# Side-chain changes in a minibinder against a DUF433 protein

The target was a bacterial DUF433 domain-containing protein.

Target sequence: MSAPDPLITTSPDRLSGTPVFAGTPVPVQTLVEYLEAGDSLDDFLADFPSVSREHAVAVLEVAKSALLDKAVAT

Starting binder sequence: SMTLKERVQAALKKAQDDLEAMKNGEVDDLDDVIAAGIVTAVGLFKSIDEAASSMSDELKAEIGELFNQLMLTLDEMSKVFDEINAQ

A model of the two together, with the target as the first chain:
Amino acid sequence: MSAPDPLITTSPDRLSGTPVFAGTPVPVQTLVEYLEAGDSLDDFLADFPSVSREHAVAVLEVAKSALLDKAVAT
Amino acid sequence: SMTLKERVQAALKKAQDDLEAMKNGEVDDLDDVIAAGIVTAVGLFKSIDEAASSMSDELKAEIGELFNQLMLTLDEMSKVFDEINAQ
């Protein structure tokens, strides 16, 4: 075991390689769409109970860290 | 409609206002505010990446600086959240 497992996996069989929350069929893009539409994190979690609040927050924090790293390149 | 630069500026101002509200105890759901900010930044990064080849170097540098400030502000919001929860 070298590094923690990713919080996100891809599923080529069901969603053409769309990133999903690991251990669930729920696309990360679905969370993004909820928040972009003005829905709350609680609204998303109620609709997709296989995703925990901690899991959703962790994925978003990883996305933030990745974006912060990429912002240096611009 | 807003230009890409104006969209990044607006997101930065929103994040700065939210950070100040968090520090003042004026935010009811800290996770929601941070989550919304991160998703806005994801959308802006995608737009910046898609527009990069059509922007002058000067405009790219201006937008890049604003986006970096946005990301640092969001990072500080996460730190404030952690501080509040750690008490």

Every structure and every effect on binding described here was computed by a prediction model, not measured.

## 1. Isoleucine 38 to leucine

The starting binder was the first template, the design to be changed and compared against. Its Ile38, in helix 2, rested against the target's Leu60 and Lys64. The leucine mutant ranked far worse and was set aside. The model could not place it reliably on the target. Leucine matches isoleucine in size but branches farther from the backbone, so shape probably mattered here.

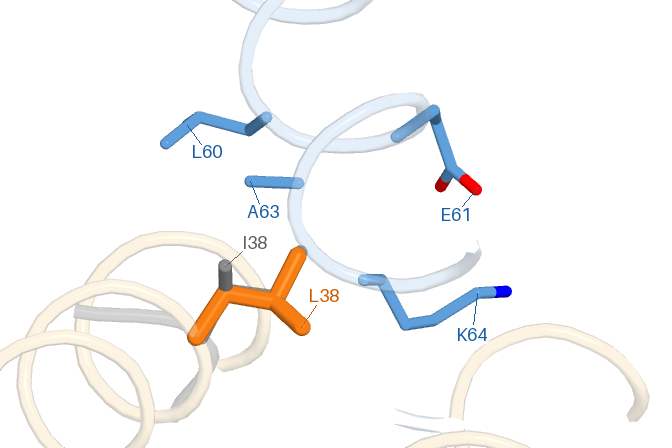
Isoleucine 38 (gray) to leucine (orange), with the target's Leu60, Glu61, Ala63 and Lys64 in blue. Throughout, dashed lines are the polar contacts of just the one model drawn; some don't hold up in repeat predictions, and the text doesn't count them.

## 2. Methionine 71 to glutamate

In the binder's helix 3, Met71 lay among the target's Lys64, Leu67, Leu68 and Ala71. Glutamate was predicted to be strongly deleterious, and the template stayed. No dependable complex emerged. Burying a charge in this largely nonpolar patch likely cost more than any pairing with Lys64 could repay.

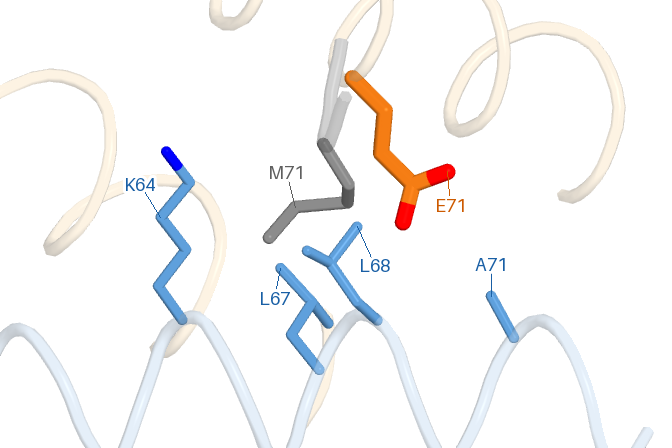
Methionine 71 to glutamate, with target Lys64, Leu67, Leu68 and Ala71.

## 3. Isoleucine 38 to phenylalanine

This change put an aromatic ring where the binder's Ile38 met the target's Leu60 and Lys64. By the model, the mutant was much less likely to bind, so isoleucine remained. Its position on the target was uncertain. Together with the leucine result, this suggested that a hydrophobic side chain was not enough without a close fit.

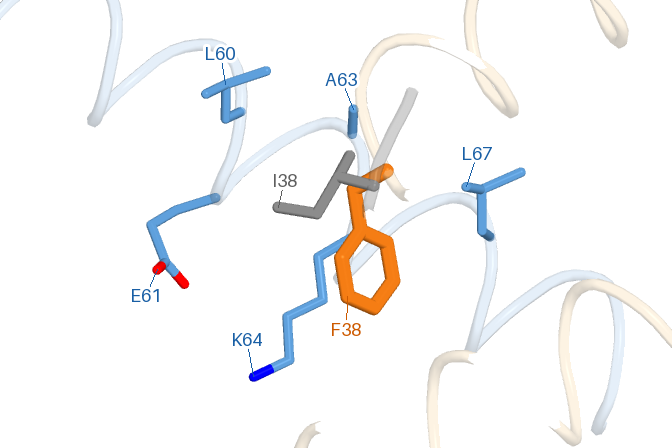
Isoleucine 38 to phenylalanine, near target Leu60, Ala63, Lys64 and Leu67.

## 4. Aspartate 75 to glutamate

The binder's Asp75, in helix 3, formed a salt bridge with target Lys64 and leaned on target Leu68. Lengthening it was computed to be unfavorable, and the change was dropped. Glu75 made both contacts, but binder Leu74 no longer touched Lys64. The extra methylene may have shifted the lysine, preserving the charge pair at the expense of nearby packing.

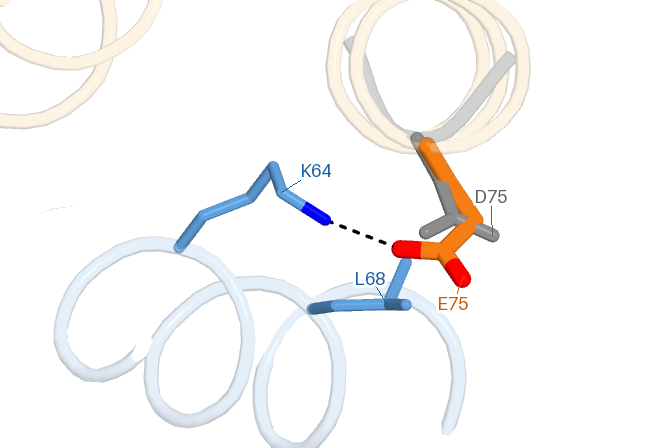
Aspartate 75 to glutamate, with target Lys64 and Leu68.

## 5. Serine 78 to histidine

Farther along helix 3, binder Ser78 made a hydrogen bond to the target's Glu61. The histidine mutant ranked far below the template and was discarded. The model found no convincing bound arrangement for it. Perhaps the ring could not fit where a small hydroxyl had reached the glutamate.

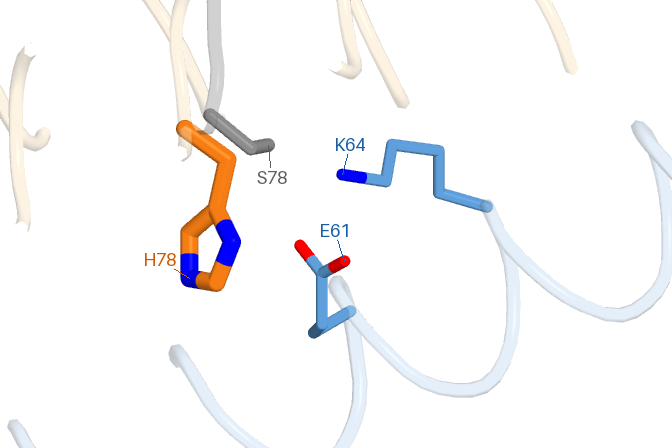
Serine 78 to histidine, with target Glu61 and Lys64.

## 6. Phenylalanine 45 to serine

Phe45, in the binder's helix 2, lay against the target's Leu67 and Lys70. Serine was predicted to be beneficial, and this mutant became the template. Ser45 only grazed Leu67, so the contacts did not explain the gain. One possibility is that the bulky ring had crowded this end of the interface.

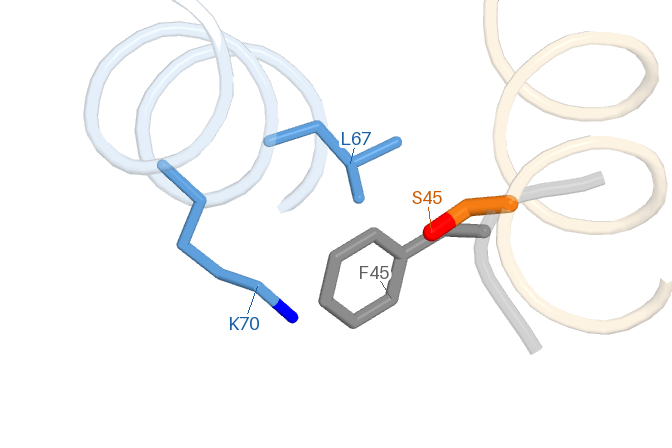
Phenylalanine 45 to serine, with target Leu67 and Lys70.

## 7. Aspartate 31 to histidine

Near the start of helix 2, binder Asp31 touched the target's Arg53 and Val57 and formed a salt bridge with the arginine. Histidine was computed to be highly unfavorable and was not kept. His31 still lay against Arg53, but the salt bridge and the Val57 contact were gone. Losing the negative charge was the likeliest cause.

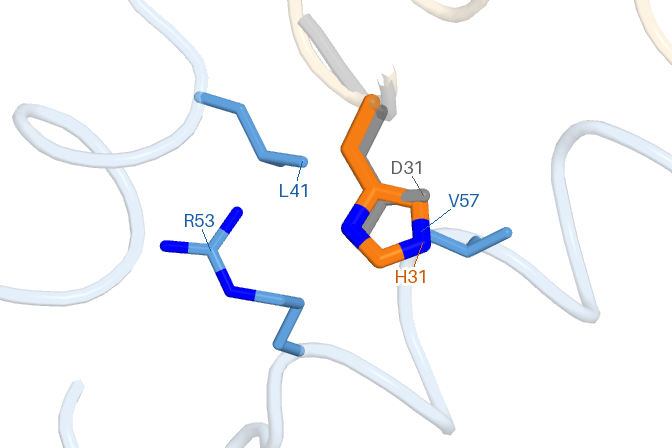
Aspartate 31 to histidine, with target Leu41, Arg53 and Val57.

## 8. Aspartate 31 to lysine

The next change reversed the charge of the same binder aspartate, beside target Arg53 and Val57. This mutant ranked far worse, leaving Asp31 in place. Lys31 touched only Val57. Neither replacement could form a salt bridge with Arg53, which pointed to a need for an acid here, and lysine may have added repulsion.

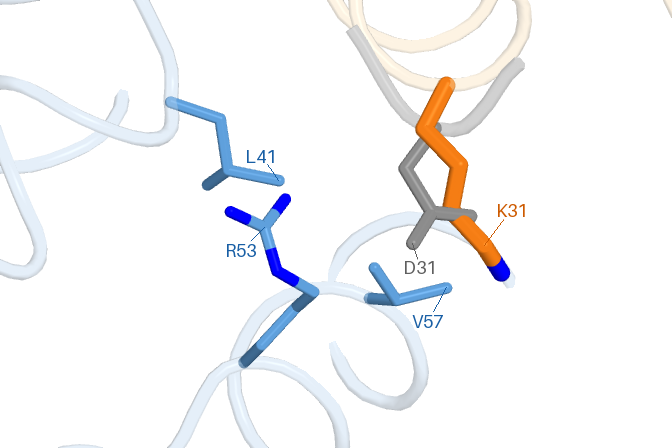
Aspartate 31 to lysine, with target Leu41, Arg53 and Val57.

## 9. Alanine 36 to lysine

Ala36, in the binder's helix 2, had no consistent contact with the target. With lysine there, the binder was more likely to bind, by the model, and the change joined Ser45 in the template. Lys36 reached the target's Leu35. Lysine carries its charge on a long hydrocarbon stem, which probably supplied packing that alanine was too short to offer.

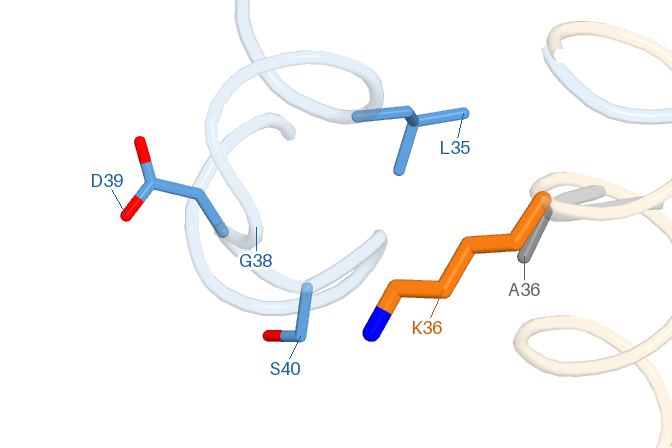
Alanine 36 to lysine, with target Leu35, Gly38, Asp39 and Ser40.

## 10. Aspartate 32 to phenylalanine

Binder Asp32, in helix 2, sat against Ser40 in a target loop and hydrogen-bonded to the backbone of target Leu41. Phenylalanine was predicted to be severely deleterious, so the template was unchanged. Phe32 touched the target's Leu35 and Ser40, and binder Met71 picked up a contact with target Ala71, but the hydrogen bond disappeared. Added packing apparently could not make up for depriving a backbone group of its polar partner.

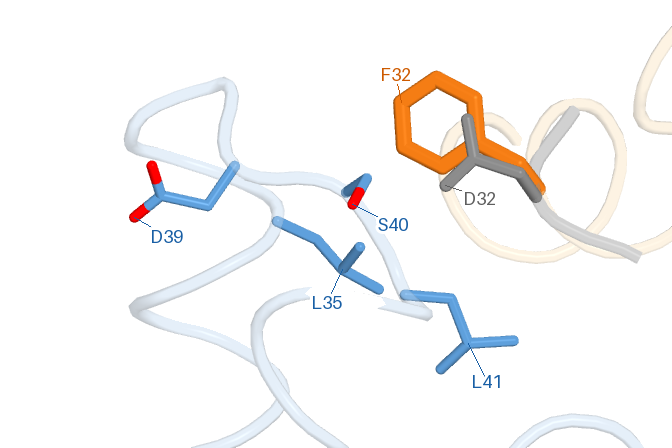
Aspartate 32 to phenylalanine, with target Leu35, Asp39, Ser40 and Leu41.

## 11. Lysine 79 to aspartate

The binder's Lys79, in helix 3, had no regular partner on the target. Reversing its charge was predicted to be neutral, and lysine was retained. Asp79 found no partner either, so the position was probably too far from the target for its charge to matter.

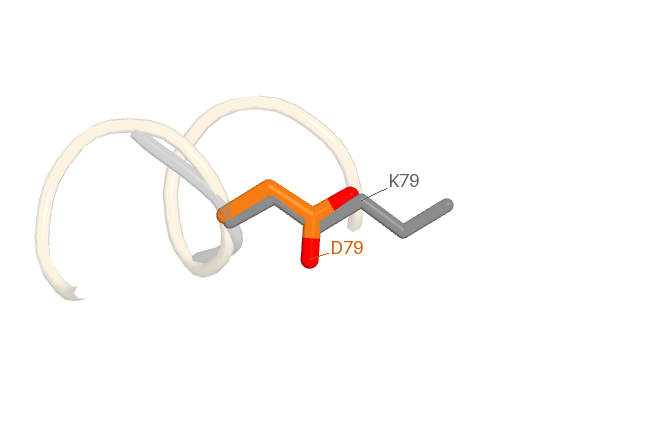
Lysine 79 to aspartate, with no target residue near enough to be shown.

## 12. Aspartate 49 to glutamine

Late in helix 2, binder Asp49 formed a salt bridge with the target's Lys70. The glutamine mutant ranked about level with the template and was not adopted. Gln49 made no lasting contact with the target. The bridge seemed to contribute little, as is common for charge pairs exposed to water.

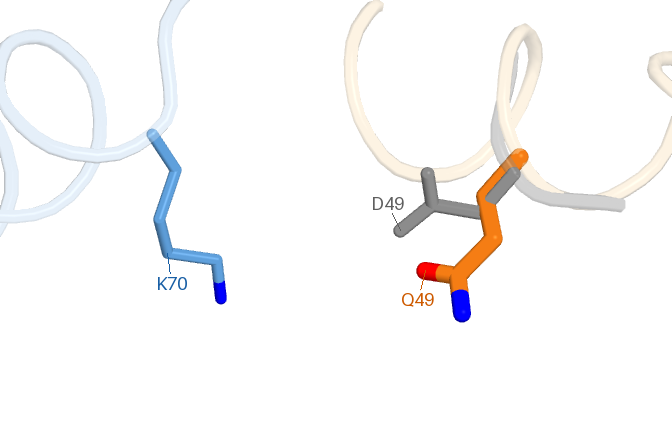
Aspartate 49 to glutamine, with target Lys70.

## 13. Alanine 41 to proline

Ala41, midway along the binder's helix 2, just brushed the target's Leu67. Proline was computed to be very unfavorable, and alanine stayed. Pro41 made fuller contact with Leu67, while binder Asp32 lost its packing against target Ser40. Proline lacks the amide hydrogen that a helix needs, so it likely distorted helix 2 and disturbed contacts some distance away.

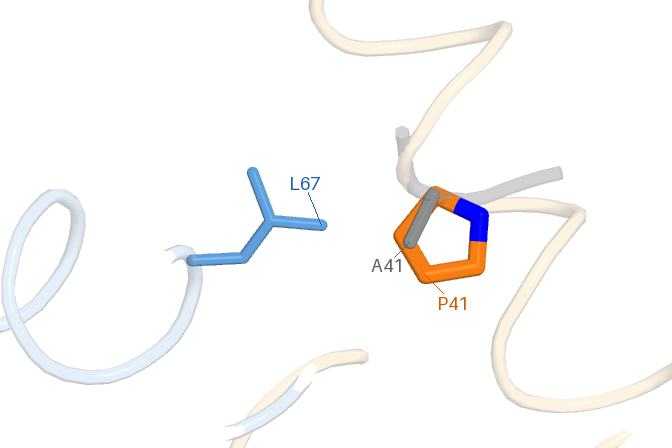
Alanine 41 to proline, with target Leu67.

## 14. Asparagine 68 to lysine

In helix 3, the binder's Asn68 rested on the target's Ala71. The lysine mutant ranked better and became the template, now carrying Lys36, Ser45 and Lys68. Lys68 itself hardly reached Ala71, but binder Met71 gained packing against that alanine, as did binder Asp75 against target Lys64. The benefit may have been indirect, with helix 3 settling more snugly onto the target.

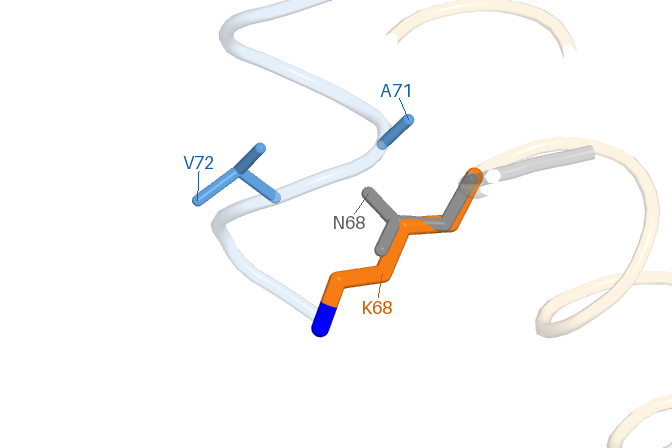
Asparagine 68 to lysine, with target Ala71 and Val72.

## 15. Aspartate 49 to lysine

Here a positive charge replaced binder Asp49, the salt-bridge partner of target Lys70. By the model, the mutant was about as likely to bind as the template, which kept its aspartate. Lys49 had no persistent contact with the target. Tolerance of both glutamine and lysine suggested that the bridge was dispensable and that side chains here could turn toward solvent.

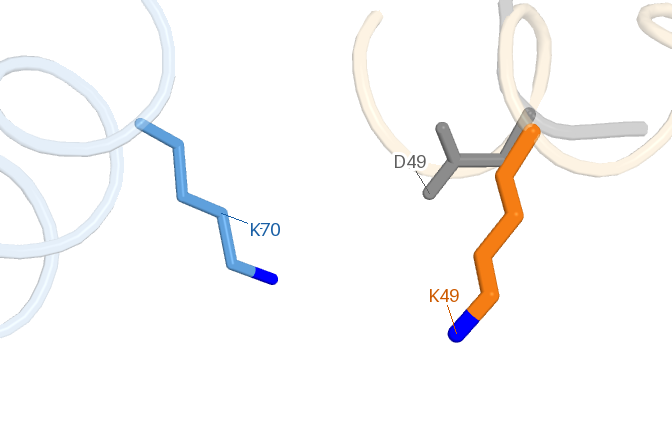
Aspartate 49 to lysine, with target Lys70.

## 16. Isoleucine 38 to leucine

The first mutant's change was made again in the current template, where binder Ile38 still met target Leu60 and Lys64. It was predicted to be deleterious, though less severely than before, and was not carried forward. This time a complex could be modelled, with Leu38 touching the target's Leu60, Ala63 and Lys64. However, binder Asp31 lost its packing against target Val57, and binder Leu74 and Asp75 lost theirs against Lys64. Leucine's shape probably nudged both helices out of their best fit.

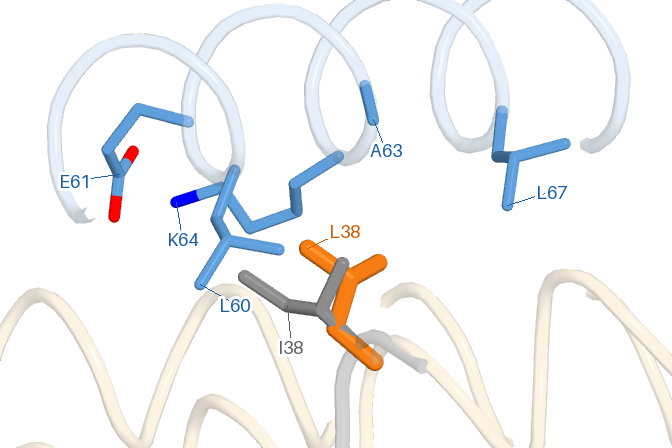
Isoleucine 38 to leucine, near target Leu60, Ala63, Lys64 and Leu67.

## 17. Lysine 36 to histidine

The template's Lys36, in helix 2, lay against the target's Leu35. Histidine was computed to be neutral, so lysine stayed. His36 preserved the Leu35 contact and added a hydrogen bond to the backbone of target Asp39, with no evident gain. Reaching Leu35 seemed to matter more than carrying a full positive charge.

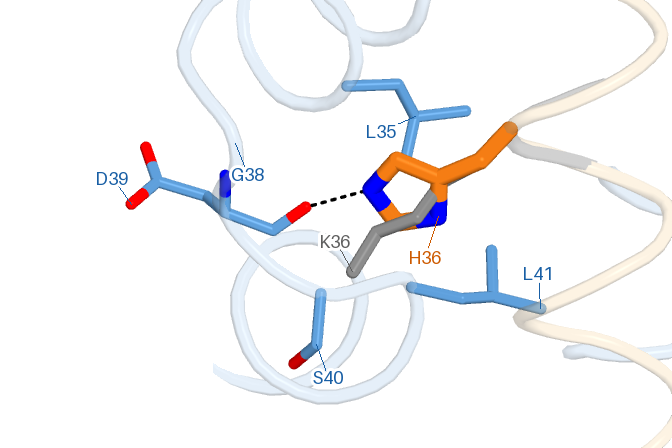
Lysine 36 to histidine, near target Leu35, Gly38, Asp39 and Ser40.

## The best design and what the target wants

The best design was mutant 14, which combined alanine 36 to lysine, phenylalanine 45 to serine and asparagine 68 to lysine. It ranked far better than the starting binder, and its interface was predicted with confidence.

Final binder sequence: SMTLKERVQAALKKAQDDLEAMKNGEVDDLDDVIAKGIVTAVGLSKSIDEAASSMSDELKAEIGELFKQLMLTLDEMSKVFDEINAQ

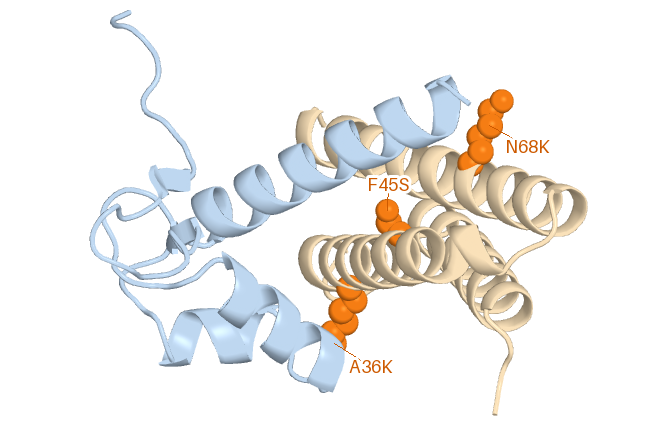
The final complex, with the target in pale blue, the binder in pale orange and the side chains that differ from the start as orange spheres.

The predictions favored a closely fitted nonpolar center built from the binder's helices 2 and 3. Isoleucine was preferred to leucine or phenylalanine at position 38, against target Leu60 and Lys64. Methionine was much preferred to glutamate at 71, against target Lys64, Leu67, Leu68 and Ala71. The binder's Val39, Val42, Phe67, Leu72 and Leu74 added modelled packing but were never varied.

Around that center, the predictions favored short polar side chains on the binder. Asp31 paired with target Arg53, Asp32 with the backbone of target Leu41, Asp75 with target Lys64, and Ser78 with target Glu61 and Lys64. The model also preferred a side chain at binder position 36 long enough to reach target Leu35, serine over phenylalanine at 45, and lysine over asparagine at 68. Charge at binder positions 49 and 79 made little computed difference.

By these predictions, a binder should avoid charge in the nonpolar center, a differently shaped side chain at 38, larger replacements for those short polar residues, and proline in the middle of helix 2.